# Side-chain replacements in a minibinder against TniB

The target is bacterial TniB.

Target sequence: MLPVWEANDDCCSLLASFAASLPLRRPSPIATLDMARYLLTRSEGTIGELAHLLMAAAIVAVESGEEAINHRTLSMAC

Starting binder sequence: SSEEKADKSMELAERLKRSAKSYSEEELKKMLKNREEAVGKFDFEKFKDKEDAEDLKEFFKLVKRVNERLLEEK

Co-folded model of the target and the binder:
């Protein structure tokens, strides 16, 4: 398996930067410890997979009109 | 594989650009400014693994390129 980042404050800061970089109209509430744990599991602890996941969720967020990355748009992301 | 990973990144970036085409020029300019402020504050030296830091830099470049292409189309 891949190196796994811990769900901590540094991870939350990273997630905040990811969210701010994406072209979404609404704030994405992903910089929390619960969300960090979920995203680390979904991404298998790698930056590359995390980036792919967040981009996929952003696409769904725009297409659906939700305009934010959250549990709903993440669950609809492939 | 690294090649499959890069191809997926490019595919996702193109889909993101297409999905955001309806955003106004004003919205896109504001988003790009907010992105530059947030990413500009990020401390890449916190990463002990250089490969992770480089992957993150490439991601931020890719998304910035999407925003710029959207603005160019306006």
């Amino acid at each position: 398996m891949l190196p796994v980042w811990e769900a901590n404050d540094d991870c939350c800061s990273l997630l905040a930067s990811f969210a701010a970089s994406l072209p979404l109209r609404r704030p994405s509430p992903i910089a929390t410890l619960d969300m960090a744990r979920y995203l680390l599991t979904r991404s298998e602890g790698t930056i590359g997979e995390l980036a792919h996941l967040l981009m996929a969720a952003a696409i769904v967020a725009v297409e659906s009109g939700e305009e934010a990355i959250n549990h709903r748009t993440l669950s609809m992301a492939c | 594989s690294s090649e499959e990973k890069a191809d997926k990144s490019m595919e996702l970036a193109e889909r993101l650009k297409r999905s955001a085409k309806s955003y106004s020029e004003e919205e896109l300019k504001k988003m790009l400014k907010n992105r530059e402020e947030a990413v500009g504050k990020f401390d890449f030296e916190k990463f002990k693994d250089k490969e992770d830091a480089e992957d993150l830099k490439e991601f931020f470049k890719l998304v910035k390129r999407v925003n710029e292409r959207l603005l160019e189309e306006k």

All structures and binding effects described here are predicted by computation, and none comes from an experiment.

## Binder contacts with target H52 and the A20–R25 segment

The K8T design, altered in binder helix 1, ranks lower than the starting sequence, which serves as the first template. Lysine and threonine both lie against target H52, so the contacts leave the drop unexplained. The long lysine chain may cover the histidine ring better than a short, branched side chain can.

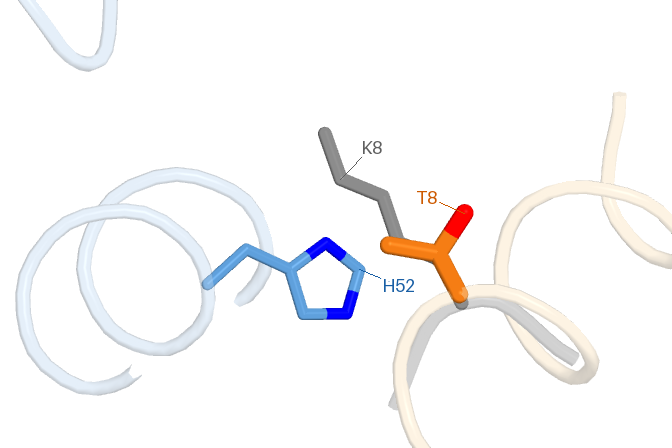
The K8T replacement beside target H52, with the old side chain in gray, the new one in orange and target residues in blue. Dashes in these pictures mark polar contacts in a single prediction; only those that persist from model to model count as bonds in the text.

Replacing E27 in helix 2 with asparagine (E27N) is expected to reduce affinity sharply. The glutamate forms a salt bridge with target R25, whereas the shorter, neutral asparagine only grazes it. Losing this charge pair is the likely cause, and E27 is retained.

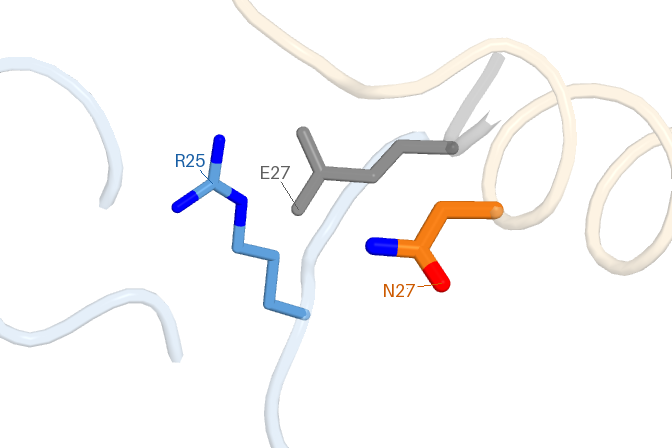
Binder replacement E27N with target R25.

A38L, also in helix 2, ranks lower than the template. The alanine sits just within reach of target S17 and A20. Leucine rests against target A20, and binder V39 picks up target S17, but binder Y23 loses contact with target V62. The added bulk may nudge the binder enough to cost more elsewhere than it gains locally.

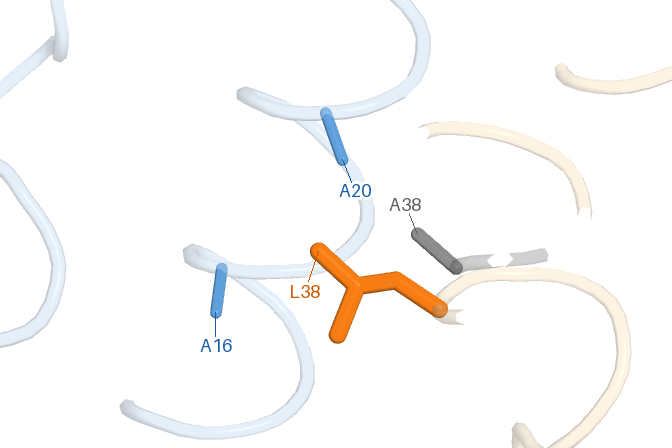
Binder replacement A38L with target A16 and A20.

The helix 2 replacement M31F is expected to enhance affinity. Phenylalanine meets the same target loop residues as methionine, P23, L24 and R25, but its broad, rigid ring plausibly fits them more closely. Elsewhere, binder A38, D55 and F59 gain contacts with target A20, G48 and L22, respectively, while binder L56 leaves target I47 and binder V63 leaves target L22. This design becomes the template.

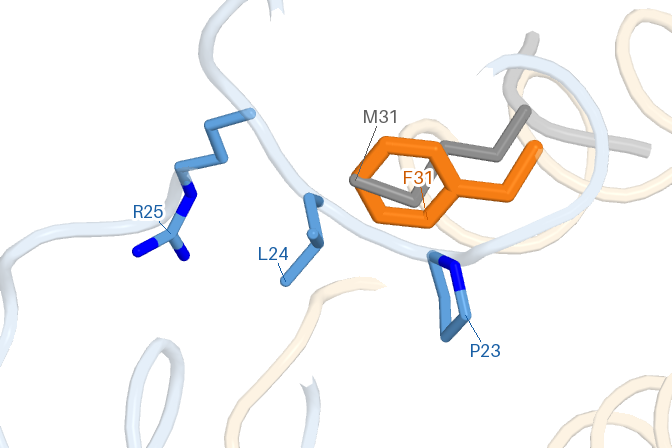
Binder replacement M31F with target P23, L24 and R25.

## The target N-terminus and the surroundings of P23

D49A, in the binder loop before helix 3, leaves the ranking essentially unchanged. The aspartate only brushes target M1, and alanine has no lasting target contact. Binder K46 also stops packing against target D10. Neither contact appears to matter much, and the template keeps D49.

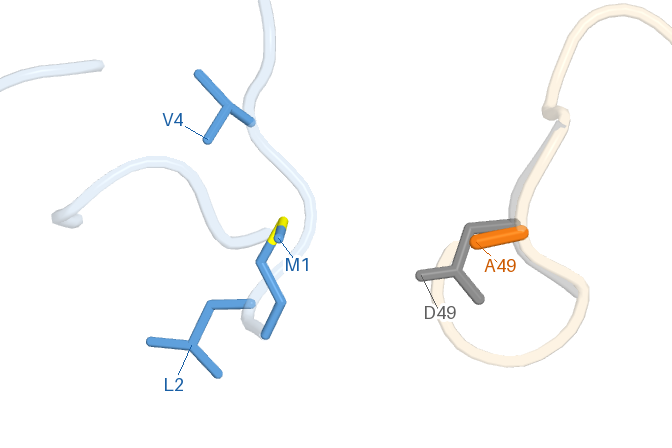
Binder replacement D49A with target M1, L2 and V4.

With A20N in binder helix 1, the design ranks far lower. The alanine makes only glancing contact with target V62. Asparagine lies against target P23 instead, and the nearby binder Y23 loses its packing with target V62 and E67. A larger, polar group probably crowds this mostly nonpolar spot, where proline offers it no side-chain hydrogen bond.

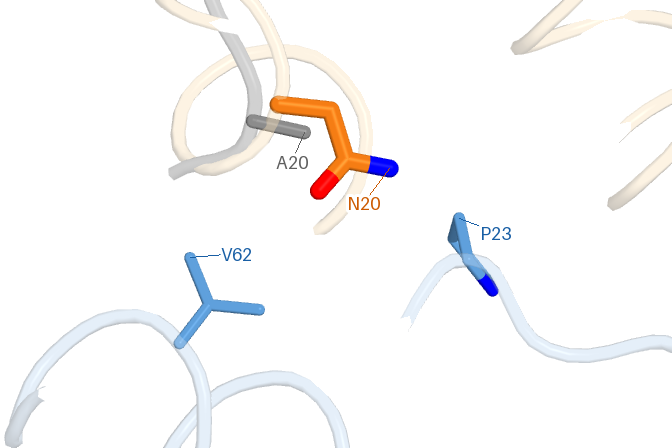
Binder replacement A20N with target P23 and V62.

The charge reversal E25K in helix 2 ranks about level with the template. Neither side chain engages the target consistently. Binder K48 gains a contact with target M1, and binder K46 loses its salt bridge to target D10, which suggests that this peripheral charge pair contributes little. The replacement is not carried forward.

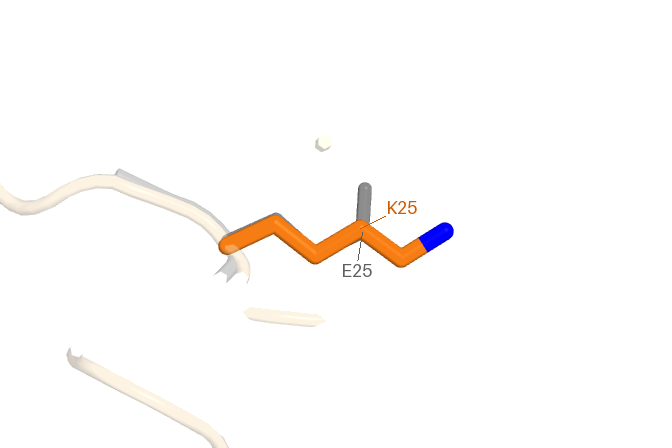
Binder replacement E25K, with no target residue near enough to be shown.

F31V is expected to reduce affinity substantially. Where phenylalanine spans target P23, L24 and R25, valine reaches only P23. The neighborhood rearranges: binder Y23 gives up packing with target V62 and E67 in favor of target L24, and binder A38 leaves target A20. New contacts, including a hydrogen bond from binder S19 to target E63, do not compensate. Position 31 seems to need a side chain large enough to extend along the loop, and F31 stays.

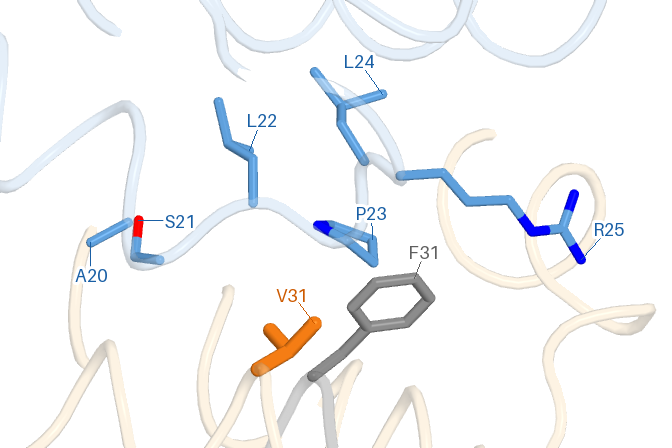
Binder replacement F31V with the target segment from A20 to R25.

## Binder helix 3 and the target loop at P23–L24

N67Y in helix 3 ranks higher than the template. The asparagine scarcely reaches target P23, whereas tyrosine packs against that proline and hydrogen bonds to the backbone of target S21. An aromatic ring suits the face of a proline, and the hydroxyl can add a polar anchor. These gains apparently outweigh the loss of contacts between binder F31, A38 and F47 and target R25, A20 and L14, respectively. The template now carries M31F and N67Y.

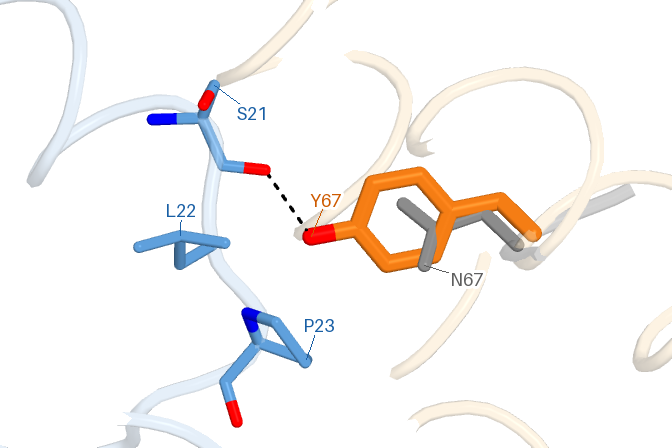
Binder replacement N67Y with target S21, L22 and P23.

No appreciable change in predicted affinity follows from E51S in helix 3. Neither glutamate nor serine has a persistent partner on the target, consistent with a position that has little role in the interface. The template is unchanged.

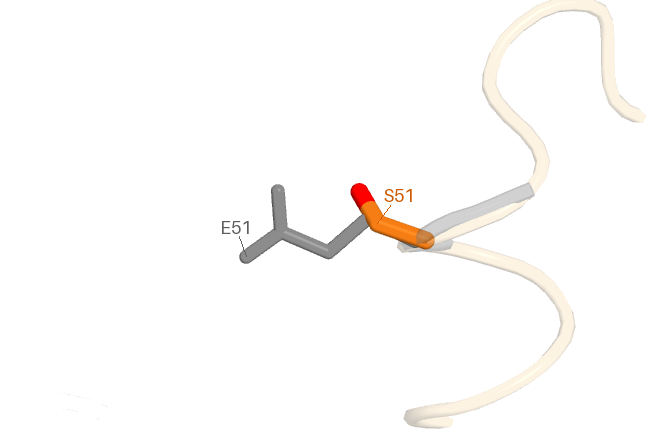
Binder replacement E51S, which has no target residue close enough to draw.

The F31Y design ranks about the same as the template. Tyrosine preserves the packing against target P23 and L24 and adds a hydrogen bond to the L24 backbone. Binder L56 regains target I47, while binder Y23 stops packing against target E67. The ring seems to supply the benefit at this position, and the new hydrogen bond may only repay the cost of taking the hydroxyl out of water. Phenylalanine is kept.

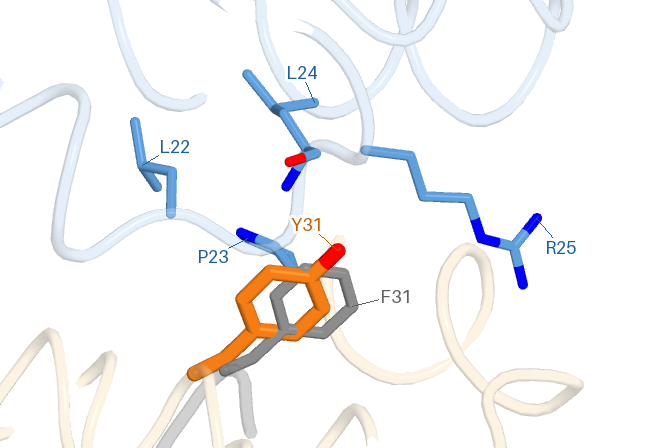
Binder replacement F31Y with target L22, P23, L24 and R25.

D55S, in helix 3, is also close to neutral in the ranking. The aspartate rests on target I47 and G48, and the smaller serine keeps only a marginal contact with I47. Binder F60 gains target F18 as binder F59 loses target L22. With no charged partner among its contacts, the aspartate may have little to contribute, although it remains in the template.

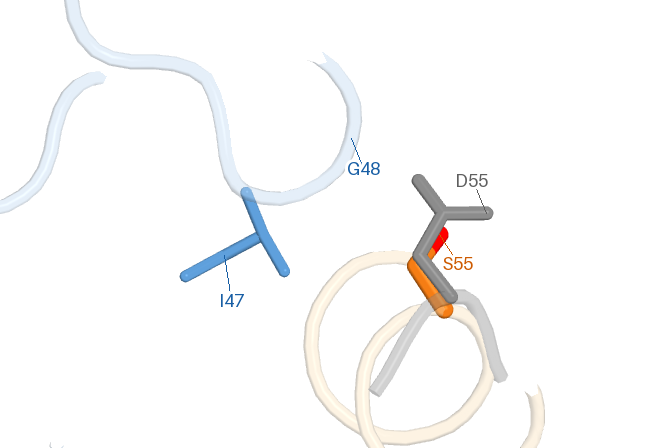
Binder replacement D55S with target I47 and G48.

## The target H52–E67 region and binder position 57

R15I in helix 1 ranks far lower than the template. Arginine lies against target I59, and isoleucine contacts both I59 and V62, which looks like a good hydrophobic match. However, binder S9 loses its hydrogen bond to target H52, binder L12 separates from target H52 and A56, and binder K5 and K8 find new partners. The branched side chain may change how helix 1 sits, sacrificing contacts in the preceding turns.

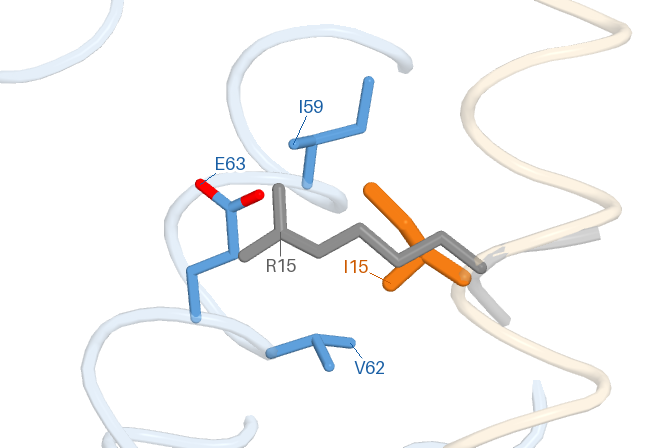
Binder replacement R15I with target I59, V62 and E63, with the previous binder superimposed on the new pose.

Y23K, in the loop after helix 1, is expected to enhance affinity. The tyrosine packs against target P23, R25 and E67, with hydrogen bonds to E67 and the P23 backbone. Lysine keeps the packing with P23 and R25 and forms a salt bridge with E67. That attraction probably outweighs both the lost hydrogen bonds and the nearby positive charge of R25. Binder A20 and L56 also gain target P23 and I47, respectively, while binder L12 loses target I59. Y23K joins M31F and N67Y in the template.

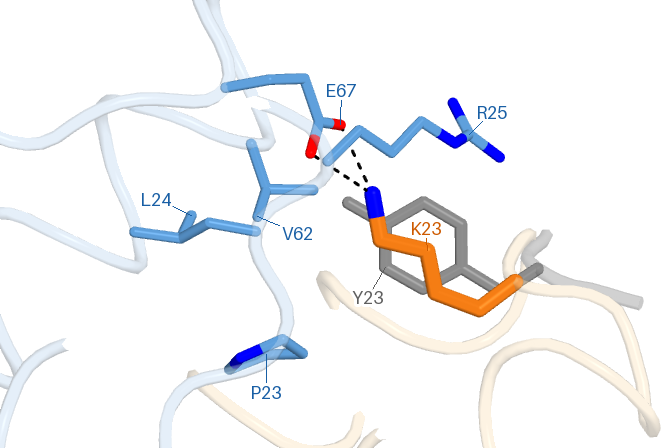
Binder replacement Y23K with target P23, L24, R25, V62 and E67.

On this template, R15V is expected to reduce affinity greatly. Valine touches target V62 as well as I59, the arginine's partner, but the binder shifts on the target. As with isoleucine, binder S9 loses its hydrogen bond to target H52, and binder L12 leaves target H52 and A56. The new pose offers other interactions, including a salt bridge between binder R18 and target E63, which apparently cannot make up the loss. R15 is retained.

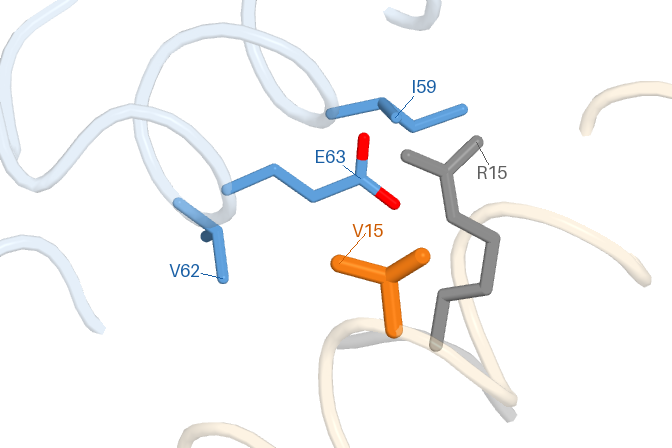
Binder replacement R15V with target I59, V62 and E63, with the previous binder overlaid on the new pose.

The helix 3 replacement K57Q ranks much like the template. Neither residue makes a stable target contact, so the charge at this position appears unimportant to the interface. K57 stays.

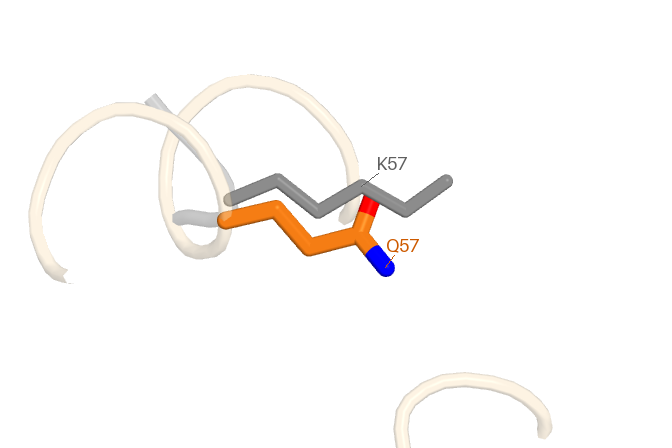
Binder replacement K57Q, with no target residue within drawing range.

R15I, now made in the template containing K23, again ranks far lower. Isoleucine contacts target M55 in addition to the arginine's partner I59, and the pose moves. Binder K8 trades target H52 for a salt bridge with target E49, the hydrogen bond from binder S9 to H52 disappears, and binder L12 moves from target A56 to A51. The recurring losses suggest that short, β-branched residues at position 15 cannot hold helix 1 in place, though they do not reveal whether arginine's length, charge or helix preference matters most. The replacement is not adopted.

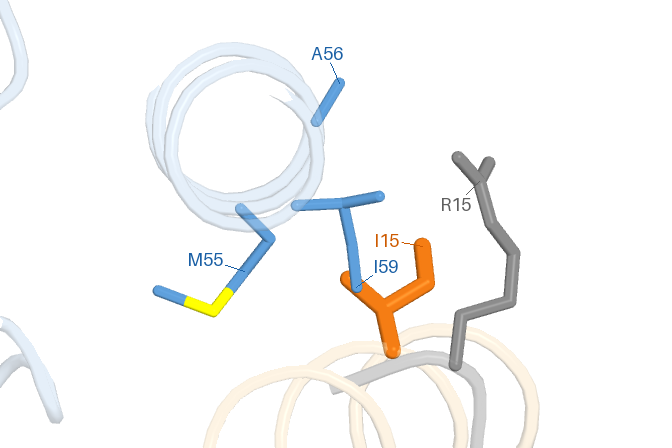
Binder replacement R15I with target M55, A56 and I59.

## The complete interface

The best design combines Y23K, M31F and N67Y. It ranks far higher than the starting binder, and its interface is predicted with confidence.

Final binder sequence: SSEEKADKSMELAERLKRSAKSKSEEELKKFLKNREEAVGKFDFEKFKDKEDAEDLKEFFKLVKRVYERLLEEK

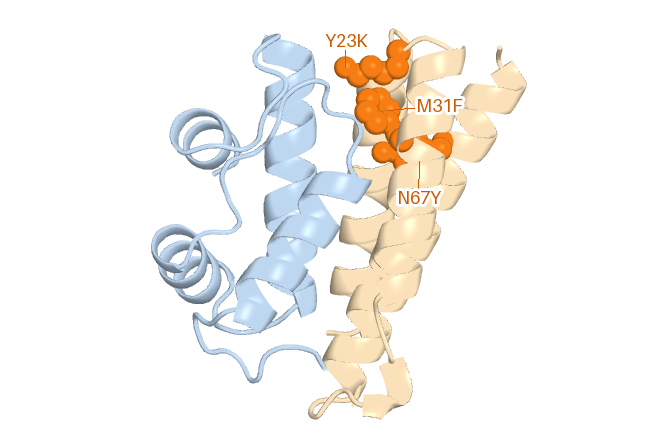
The whole final complex, with the target in pale blue, the binder in pale orange and the side chains that differ from the start as orange spheres.

The predictions favor a binder that surrounds the target loop at P23. They call for an aromatic ring at binder position 31, either phenylalanine or tyrosine, over target P23 and L24, and a tyrosine at position 67 that covers P23 and reaches the S21 backbone. Complementary charges are favored alongside, with binder E27 paired to target R25 and binder K23 to target E67.

In helix 1, the models prefer K8 and R15, with binder S9 hydrogen bonded to target H52 and binder L12 seated on target H52, M55 and A56. Binder F42, L56 and F59 cover the nonpolar surface that includes target L14, F18, I47 and M55, although these positions are not varied here. Binder positions 25, 49, 51, 55 and 57 tolerate the replacements tried without a predicted gain.

The predictions disfavor short, branched side chains at binder positions 8, 15 and 31, a neutral asparagine in place of E27, and the larger residues tried in place of binder A20 and A38. On this target, an extra local contact tends to be a poor trade when it dislodges established contacts elsewhere, particularly those between helix 1 and target H52.